Single mutations in a nanobody modelled against a bacterial putative gamma-glutamylcyclotransferase

The starting design was a 117-residue nanobody (VHH) that sat against a patch of strands and adjoining loops on its target, a putative gamma-glutamylcyclotransferase from bacteria, using both its CDR loops and its framework. All structures and all effects on binding described here were computed by a predictive model, and none was measured.

Target sequence: MADIFTYGSLMYTPVWNTVASGGYKKSFATLENYVRRAVINQEYPVVLPQKNSVGVKGVVYFAVNQTDIRRLDEFEGIYYIRKREPVILENMKTIHAEVYILNDIYSAIASDEEWDQSHFEKSGITIFLTNYNGFSR

Starting nanobody sequence: QVQLVESGGGLVQAGDSLRLSCAASGRTDDLRAMGWFRQAPGKERERVASISSSDGSTDYADSVKGRFTISRDNAKRTLYLQMNTLKPEDTAVYYCAALDLDFGLYWGQGTQVTVSS

Predicted complex (target, then binder):
């Protein structure tokens, strides 16, 4: 089992439920020393290391089972690697959660633009879910 | 944006008390929580104490419960850490931290506390 920190599409229940089957407690958290960037021509983001940033807001899912972790790894695919990183919870307690970080082999997919989370909430979720099967079969 | 400046660190003997202060400026109305963290050489930074902006509830690391007290003076925009019965294990750089409503995380520059036996 592992705690999983999400910062993009998986923060949202419609997306999470397409991948994971278990029910998990969750909380907001901050990932330090990263910034979040849009993926070129996609509705989802990546995170890149950046020291002394204010951090990345996300959602931690607690105690995710190994079956669902394998499903998450398959969903994220080759563009991401899963790393254990400290995150800060709402009560300022630090935990070590697993985070999907851009595999640096594929660094060219990251844009210089901030990911537009408001757009994703309003309409990007629908666009993402429509195009989801274009990633993996 | 939030700026945080710590003061009150120093060299003390085991058993002594110190009071740390953290002056906050900028957008201090938009804070969710504030806290004190510490980092000893070669160790990960750890949370010492935190206080919620919404209800004033506090939480402490087990290692400091009963010895340290976090408090806040909203009129002065100042966070305090009262440290009693100090031990050599409390030696560290102490950082003030703030978490805003958008989960932005802000740190002070730190103040050194050294507790000699």
């Amino acid at each position: 089992m592992a705690d999983i920190f999400t910062y993009g599409s998986l923060m949202y229940t419609p997306v999470w439920n397409t991948v994971a089957s278990g029910g998990y407690k969750k909380s907001f958290a901050t990932l330090e020393n990263y910034v979040r960037r849009a993926v070129i021509n996609q509705e989802y983001p990546v995170v890149l290391p950046q020291k002394n940033s204010v951090g990345v807001k996300g959602v931690v899912y607690f105690a995710v089972n190994q079956t669902d972790i394998r499903r998450l790894d398959e969903f994220e695919g080759i563009y991401y690697i899963r790393k254990r990183e400290p995150v800060i919870l709402e009560n300022m307690k630090t935990i070590h959660a697993e985070v999907y970080i851009l595999n640096d082999i594929y660094s060219a997919i990251a844009s210089d633009e901030e990911w537009d989370q408001s757009h994703f909430e309003k309409s990007g979720i629908t666009i993402f879910l429509t195009n989801y099967n274009g990633f993996s079969r | 944006q939030v700026q945080l400046v710590e003061s009150g660190g120093g060299l003390v003997q085991a058993g002594d008390s110190l009071r740390l202060s953290c002056a906050a400026s900028g957008r201090t109305d938009d804070l969710r929580a504030m806290g004190w963290f510490r980092q000893a050489p070669g160790k990960e930074r750890e949370r010492v104490a935190s206080i919620s902006s919404s209800d004033g509830s506090t939480d402490y690391a087990d290692s400091v419960k009963g010895r340290f007290t976090i408090s806040r003076d909203n009129a002065k925009r100042t966070l305090y850490l009262q440290m009693n019965t100090l031990k050599p294990e409390d030696t560290a750089v102490y950082y003030c931290a703030a978490l805003d409503l958008d989960f932005g995380l802000y740190w002070g520059q730190g103040t050194q506390v050294t507790v000699s036996s």

Residues are numbered sequentially along each chain, without an antibody numbering scheme. In the starting model, target Met92 was surrounded by nanobody Ala33 (CDR1), Ser50 (CDR2) and the framework residues Phe37 and Arg47. Target Glu90 formed a salt bridge with nanobody Arg32 and lay against Leu99 and Phe103 of CDR3. Further along that loop, Leu105 and Tyr106 met target Val54. The framework also supplied a salt bridge from Arg45 to target Glu32 and a hydrogen bond from Glu44 to target His96. Each variant was made from, and compared with, the best design up to that point, termed the incumbent.

(1) Y106R, in CDR3, was predicted to impair binding. Nanobody Tyr106 had rested against Val54 in a target loop, whereas the arginine variant yielded no reliable model of the complex. A valine side chain offers only a nonpolar surface, which probably suited an aromatic ring better than a flexible, positively charged group. The starting design remained the incumbent.

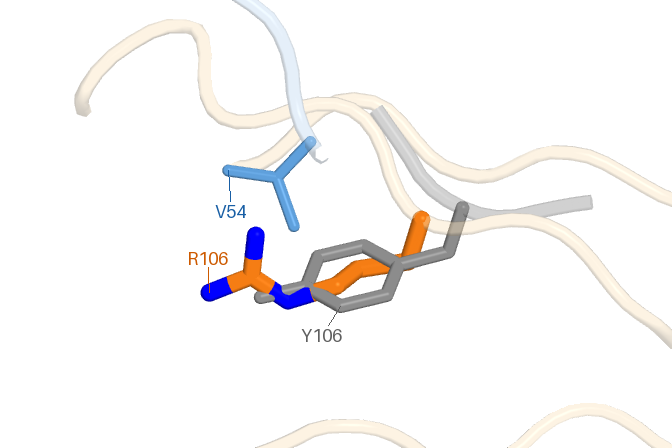
Y106R near target Val54, with the old side chain in gray, the new one in orange and target residues in blue, as in all the close-ups. Each close-up shows one of several predicted models, with close polar atoms joined by dashes; some don't hold up in repeat predictions, and the text doesn't count them.

(2) F103Q, also in CDR3, underperformed in silico and was discarded. Nanobody Phe103 had lain against target Phe28, Ala29, Lys57 and Glu90, while its backbone formed a hydrogen bond with target Thr30. With glutamine, the model could not place the nanobody with confidence. Any such residue retains the backbone groups needed for that bond, so the likelier cause was the exchange of a broad ring for a narrow, polar side chain.

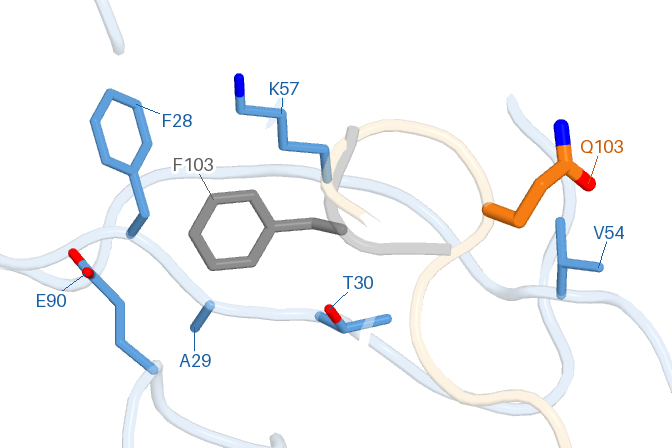
F103Q, laid onto the earlier design's pose, with target Phe28, Ala29, Thr30, Val54, Lys57 and Glu90.

(3) With F103I, the modelled interaction became much weaker. Isoleucine preserved the nonpolar character of the position, yet no dependable binding arrangement emerged. Hydrophobicity alone therefore seemed insufficient: a short, branched side chain presumably could not span the surface between target Phe28 and Glu90 as the flat ring had. Phe103 was retained.

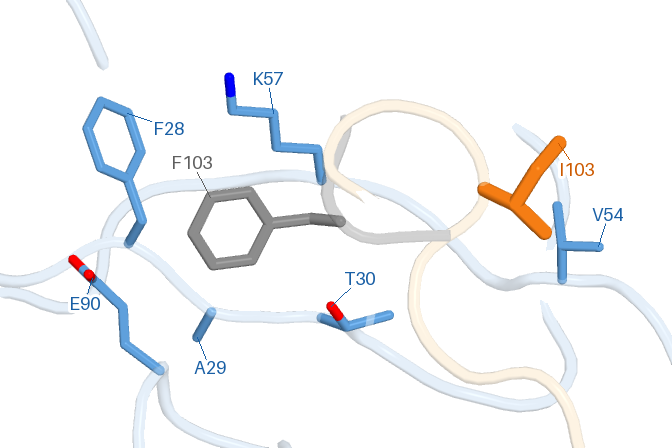
F103I, superposed on the earlier design's pose, with target Phe28, Ala29, Thr30, Val54, Lys57 and Glu90.

(4) S50I, in CDR2, made the nanobody far less likely to bind, by the model. Ser50 had formed a hydrogen bond with the backbone of target Asn91 and had touched target Met92; the variant's position on the target was uncertain. Isoleucine removed the hydroxyl and added bulk close to the target backbone, and this variant alone could not separate the two effects. The incumbent was unchanged.

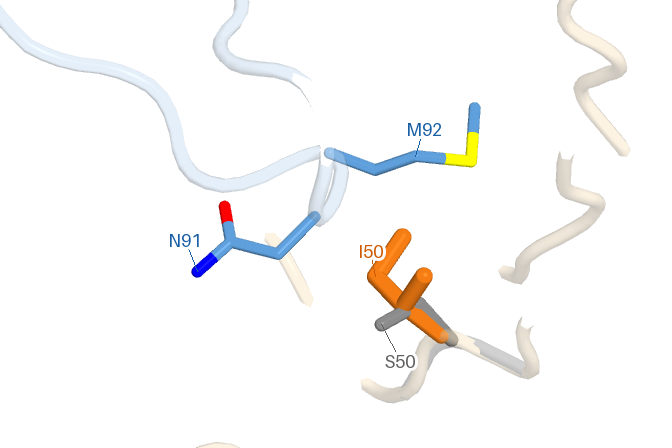
S50I, laid onto the earlier design's pose, beside target Asn91 and Met92.

(5) L99I, in CDR3, was predicted to destabilize the complex severely. Nanobody Leu99 had packed against target Glu90, but its isomer gave no trustworthy model of the interface. The two residues share size and polarity, which pointed to shape as the cause. Isoleucine branches directly beside the backbone and may have disturbed either the local fit or the conformation of the loop. The mutation was dropped.

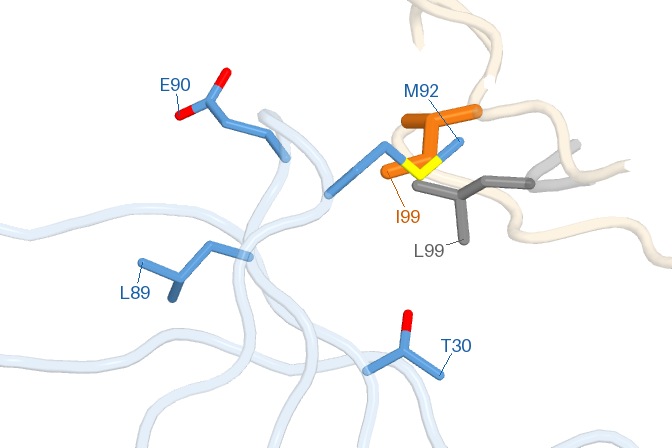
L99I with target Thr30, Leu89, Glu90 and Met92.

(6) L99W weakened the modelled interaction. The leucine contact with target Glu90 again gave way to an ill-defined complex. Tryptophan offers more nonpolar surface, but its rigid double ring may have been hard to accommodate here. Both substitutions were consistent with a site fitted to the shape of leucine, and the starting design stayed in place.

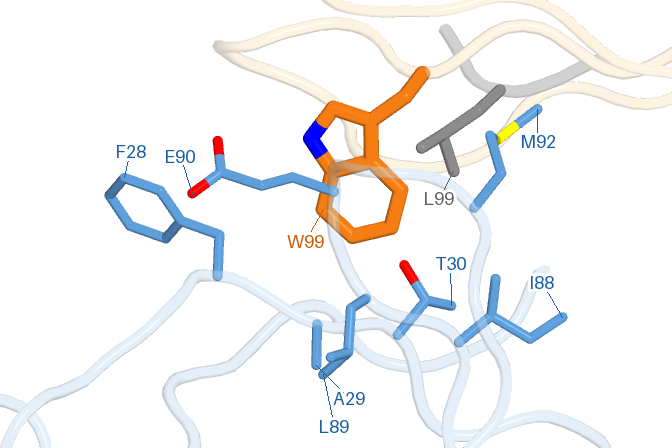
L99W with target Phe28, Ala29, Thr30, Ile88, Leu89, Glu90 and Met92.

(7) A33S, in CDR1, was predicted to improve binding. Nanobody Ala33 had only packed against target Met92. Serine kept that contact and added a hydrogen bond to the backbone of target Glu90. The gain probably arose because a hydroxyl supplied a partner for an accessible backbone group while adding very little volume. This variant became the incumbent.

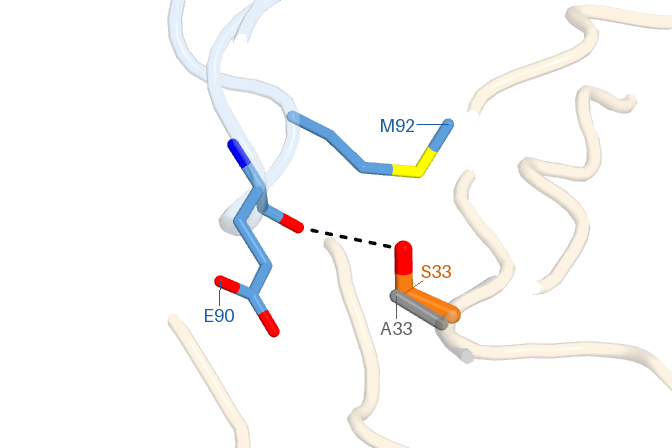
A33S beside target Glu90 and Met92.

(8) S33N fell far short of the new incumbent in silico. Whereas Ser33 had bonded to the backbone of target Glu90 and touched target Met92, asparagine left the docking unresolved. An amide can also form hydrogen bonds, but it is larger and holds its polar atoms further out. Since both alanine and serine had been accommodated, limited space was a plausible explanation. Ser33 was kept.

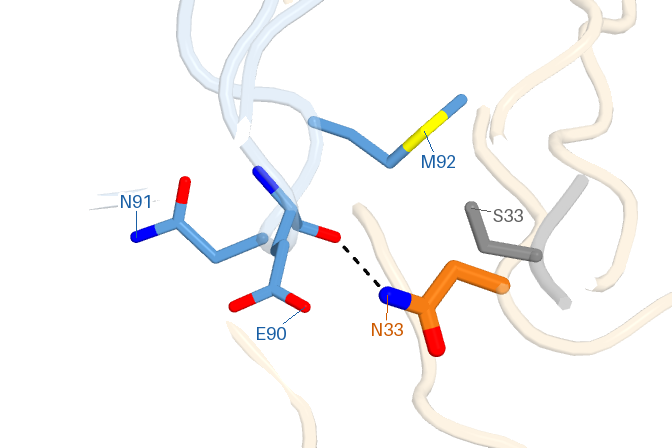
S33N with target Glu90, Asn91 and Met92.

(9) F103W was predicted to stabilize the complex. Nanobody Trp103 had the same partners as the phenylalanine, lying against target Phe28, Ala29, Lys57 and Glu90 and keeping the backbone hydrogen bond to target Thr30. The identity of the contacts thus did not explain the gain. The larger indole ring may have covered the same surface more completely, including the aliphatic portions of the lysine and glutamate. The incumbent now carried A33S+F103W.

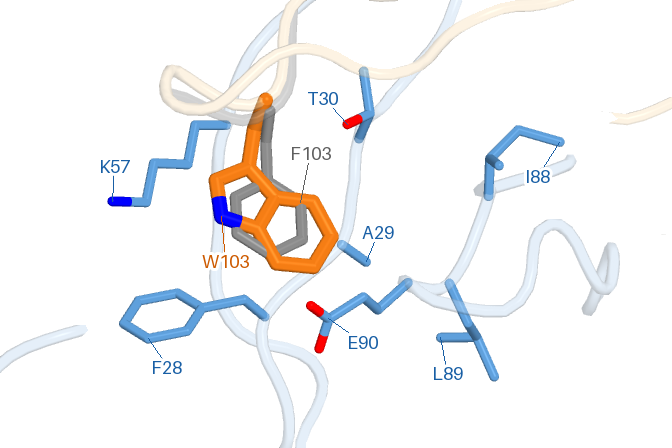
F103W with target Phe28, Ala29, Thr30, Lys57, Ile88, Leu89 and Glu90.

(10) W103L was predicted to impair binding greatly. Leucine still touched target Phe28, Lys57 and Glu90 and preserved the backbone bond to Thr30, but it no longer reached Ala29. Elsewhere, a hydrogen bond that nanobody Arg47 made in the incumbent to the backbone of target Asn91 was lost, hinting at an effect beyond the mutated site. Together with the glutamine and isoleucine variants, this suggested that position 103 needed a broad aromatic face. Trp103 was carried forward.

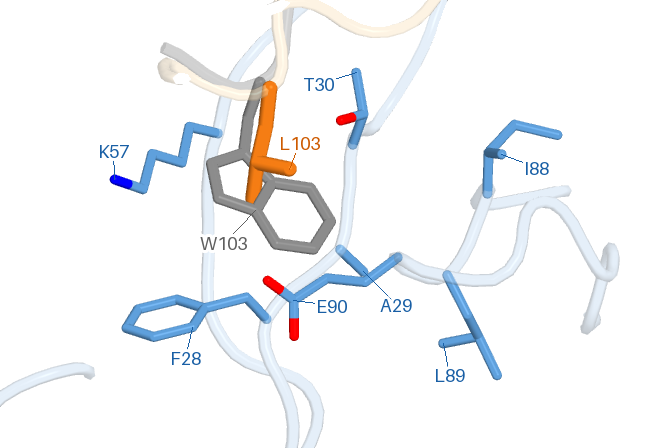
W103L with target Phe28, Ala29, Thr30, Lys57, Ile88, Leu89 and Glu90.

(11) Y106D left the nanobody much less likely to bind, according to the model, and was not adopted. In place of the tyrosine contact with target Val54, there was no well-defined complex. Aspartate is short and costly to remove from water, making it a poor partner for valine. Because charges of both signs had now fared poorly here, loss of the ring's packing was the simplest common explanation.

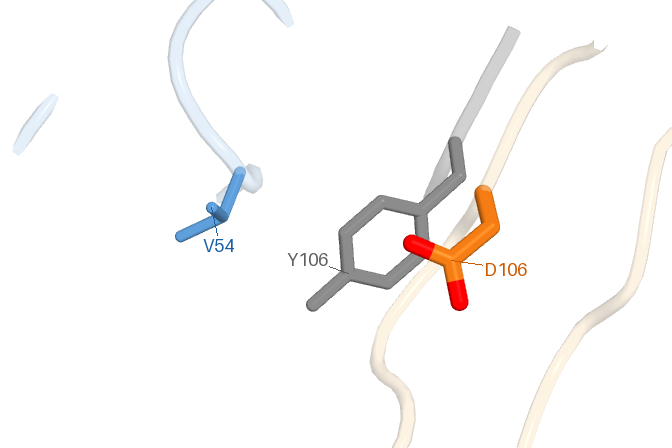
Y106D near target Val54.

(12) For S50G, the modelled interaction was much weaker. Glycine has no side chain with which to reproduce the serine's hydrogen bond to the backbone of target Asn91 or its contact with Met92, and the nanobody could not be positioned reliably. Crowding could not account for this result. Loss of the hydroxyl, shared with S50I, was the likeliest common cause, although added backbone flexibility may have contributed. Ser50 remained.

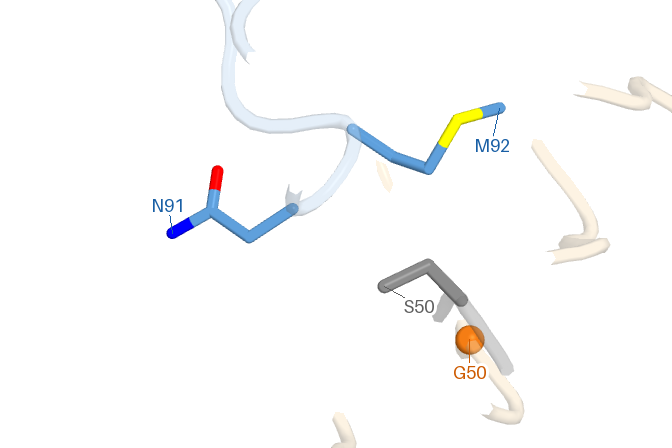
S50G beside target Asn91 and Met92.

(13) L105G, in CDR3, was predicted to be strongly destabilizing to the complex. Nanobody Leu105 had packed against target Glu32 and Ile88 and formed a backbone-to-backbone hydrogen bond with target Val54. The glycine variant had no credible placement. Removing the side chain would eliminate that packing and might also loosen the backbone that presented the hydrogen bond. The incumbent was retained.

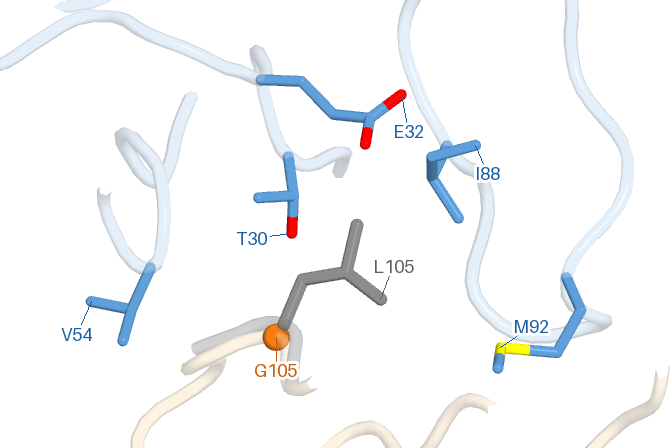
L105G, laid onto the earlier design's pose, with target Thr30, Glu32, Val54, Ile88 and Met92.

(14) L105A underperformed the incumbent by a wide margin in silico and was set aside. Its binding arrangement was likewise uncertain. Alanine restrains the backbone more than glycine does, so flexibility was unlikely to be the whole explanation at this position. More probably, a methyl group was too short to replace the contacts of leucine with target Glu32 and Ile88.

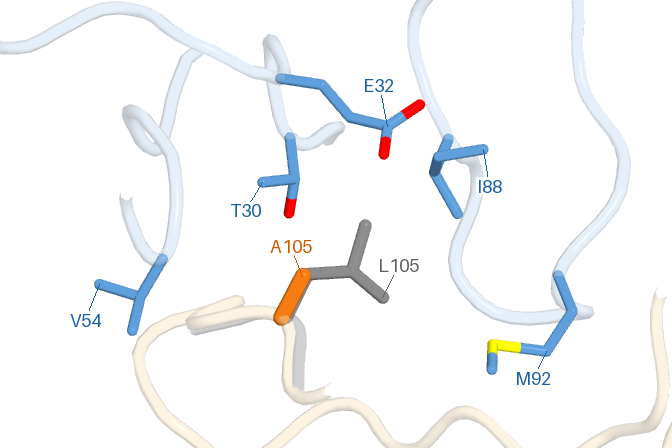
L105A, superposed on the earlier design's pose, with target Thr30, Glu32, Val54, Ile88 and Met92.

(15) D59N, in CDR2, strengthened the modelled interaction. Nanobody residue 59 only grazed target Asn91, both as aspartate and as asparagine, so the contacts did not account for the change. Removing a negative charge near a patch that included target Glu90 may have been favorable, but this remained conjecture. The variant became the incumbent.

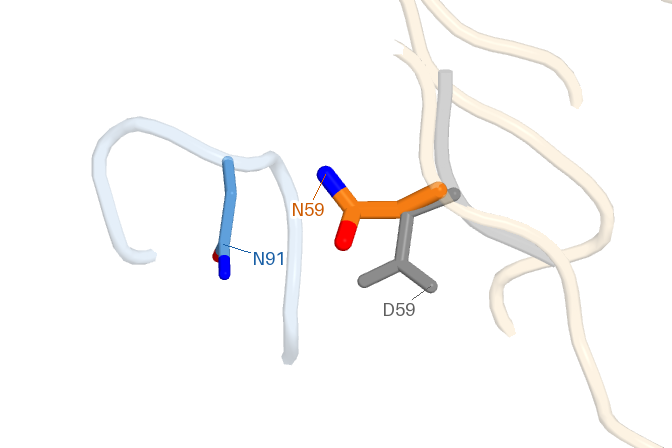
D59N near target Asn91.

The best design overall carried A33S+F103W+D59N. By the model, it was far more likely to bind than the starting design, and its interface was predicted with confidence.

Final nanobody sequence: QVQLVESGGGLVQAGDSLRLSCAASGRTDDLRSMGWFRQAPGKERERVASISSSDGSTNYADSVKGRFTISRDNAKRTLYLQMNTLKPEDTAVYYCAALDLDWGLYWGQGTQVTVSS

It retained the original contacts and gained the hydrogen bond from Ser33 to the backbone of target Glu90. Some unmutated nanobody residues also made contacts not seen at the start: Arg47 bonded to the backbone of target Asn91, Trp107 formed a hydrogen bond with target Glu32, and Arg32 packed against target Glu90 in addition to forming its salt bridge.

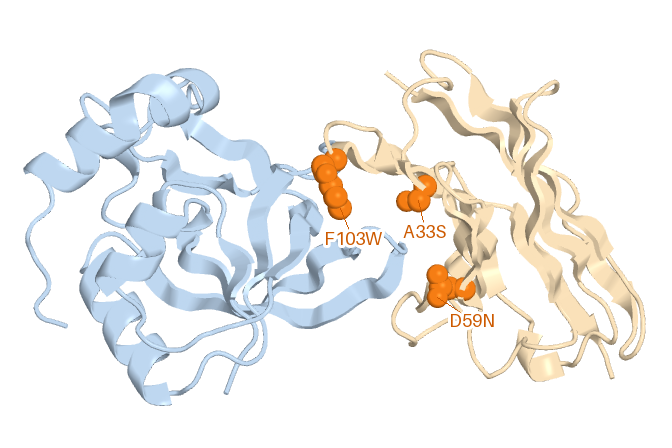
The whole final complex, with the target in pale blue, the nanobody in pale orange and the side chains that differ from the starting design as orange spheres.

Overall, the predictions favored a binder that paired small hydrogen-bonding residues with well-fitted nonpolar ones. Beside target Glu90, Asn91 and Met92, they favored serine at nanobody positions 33 and 50, each bonding to the target backbone, and neutral asparagine over aspartate at the peripheral position 59. In CDR3, they favored a large aromatic residue at 103, with tryptophan the best tested, over target Phe28, Ala29, Lys57 and Glu90. They also favored leucine at 99 against target Glu90, leucine at 105 against target Glu32 and Ile88, and tyrosine at 106 against target Val54. Nanobody Arg32, Phe37, Glu44, Arg45, Arg47 and Trp107 contributed to the modelled interface but were never varied, so their requirements remained untested. The changes to avoid, by these predictions, were a bulkier residue at 33, loss of the hydroxyl at 50, beta-branching or a large ring at 99, a nonaromatic residue at 103, truncation at 105 and a charge at 106.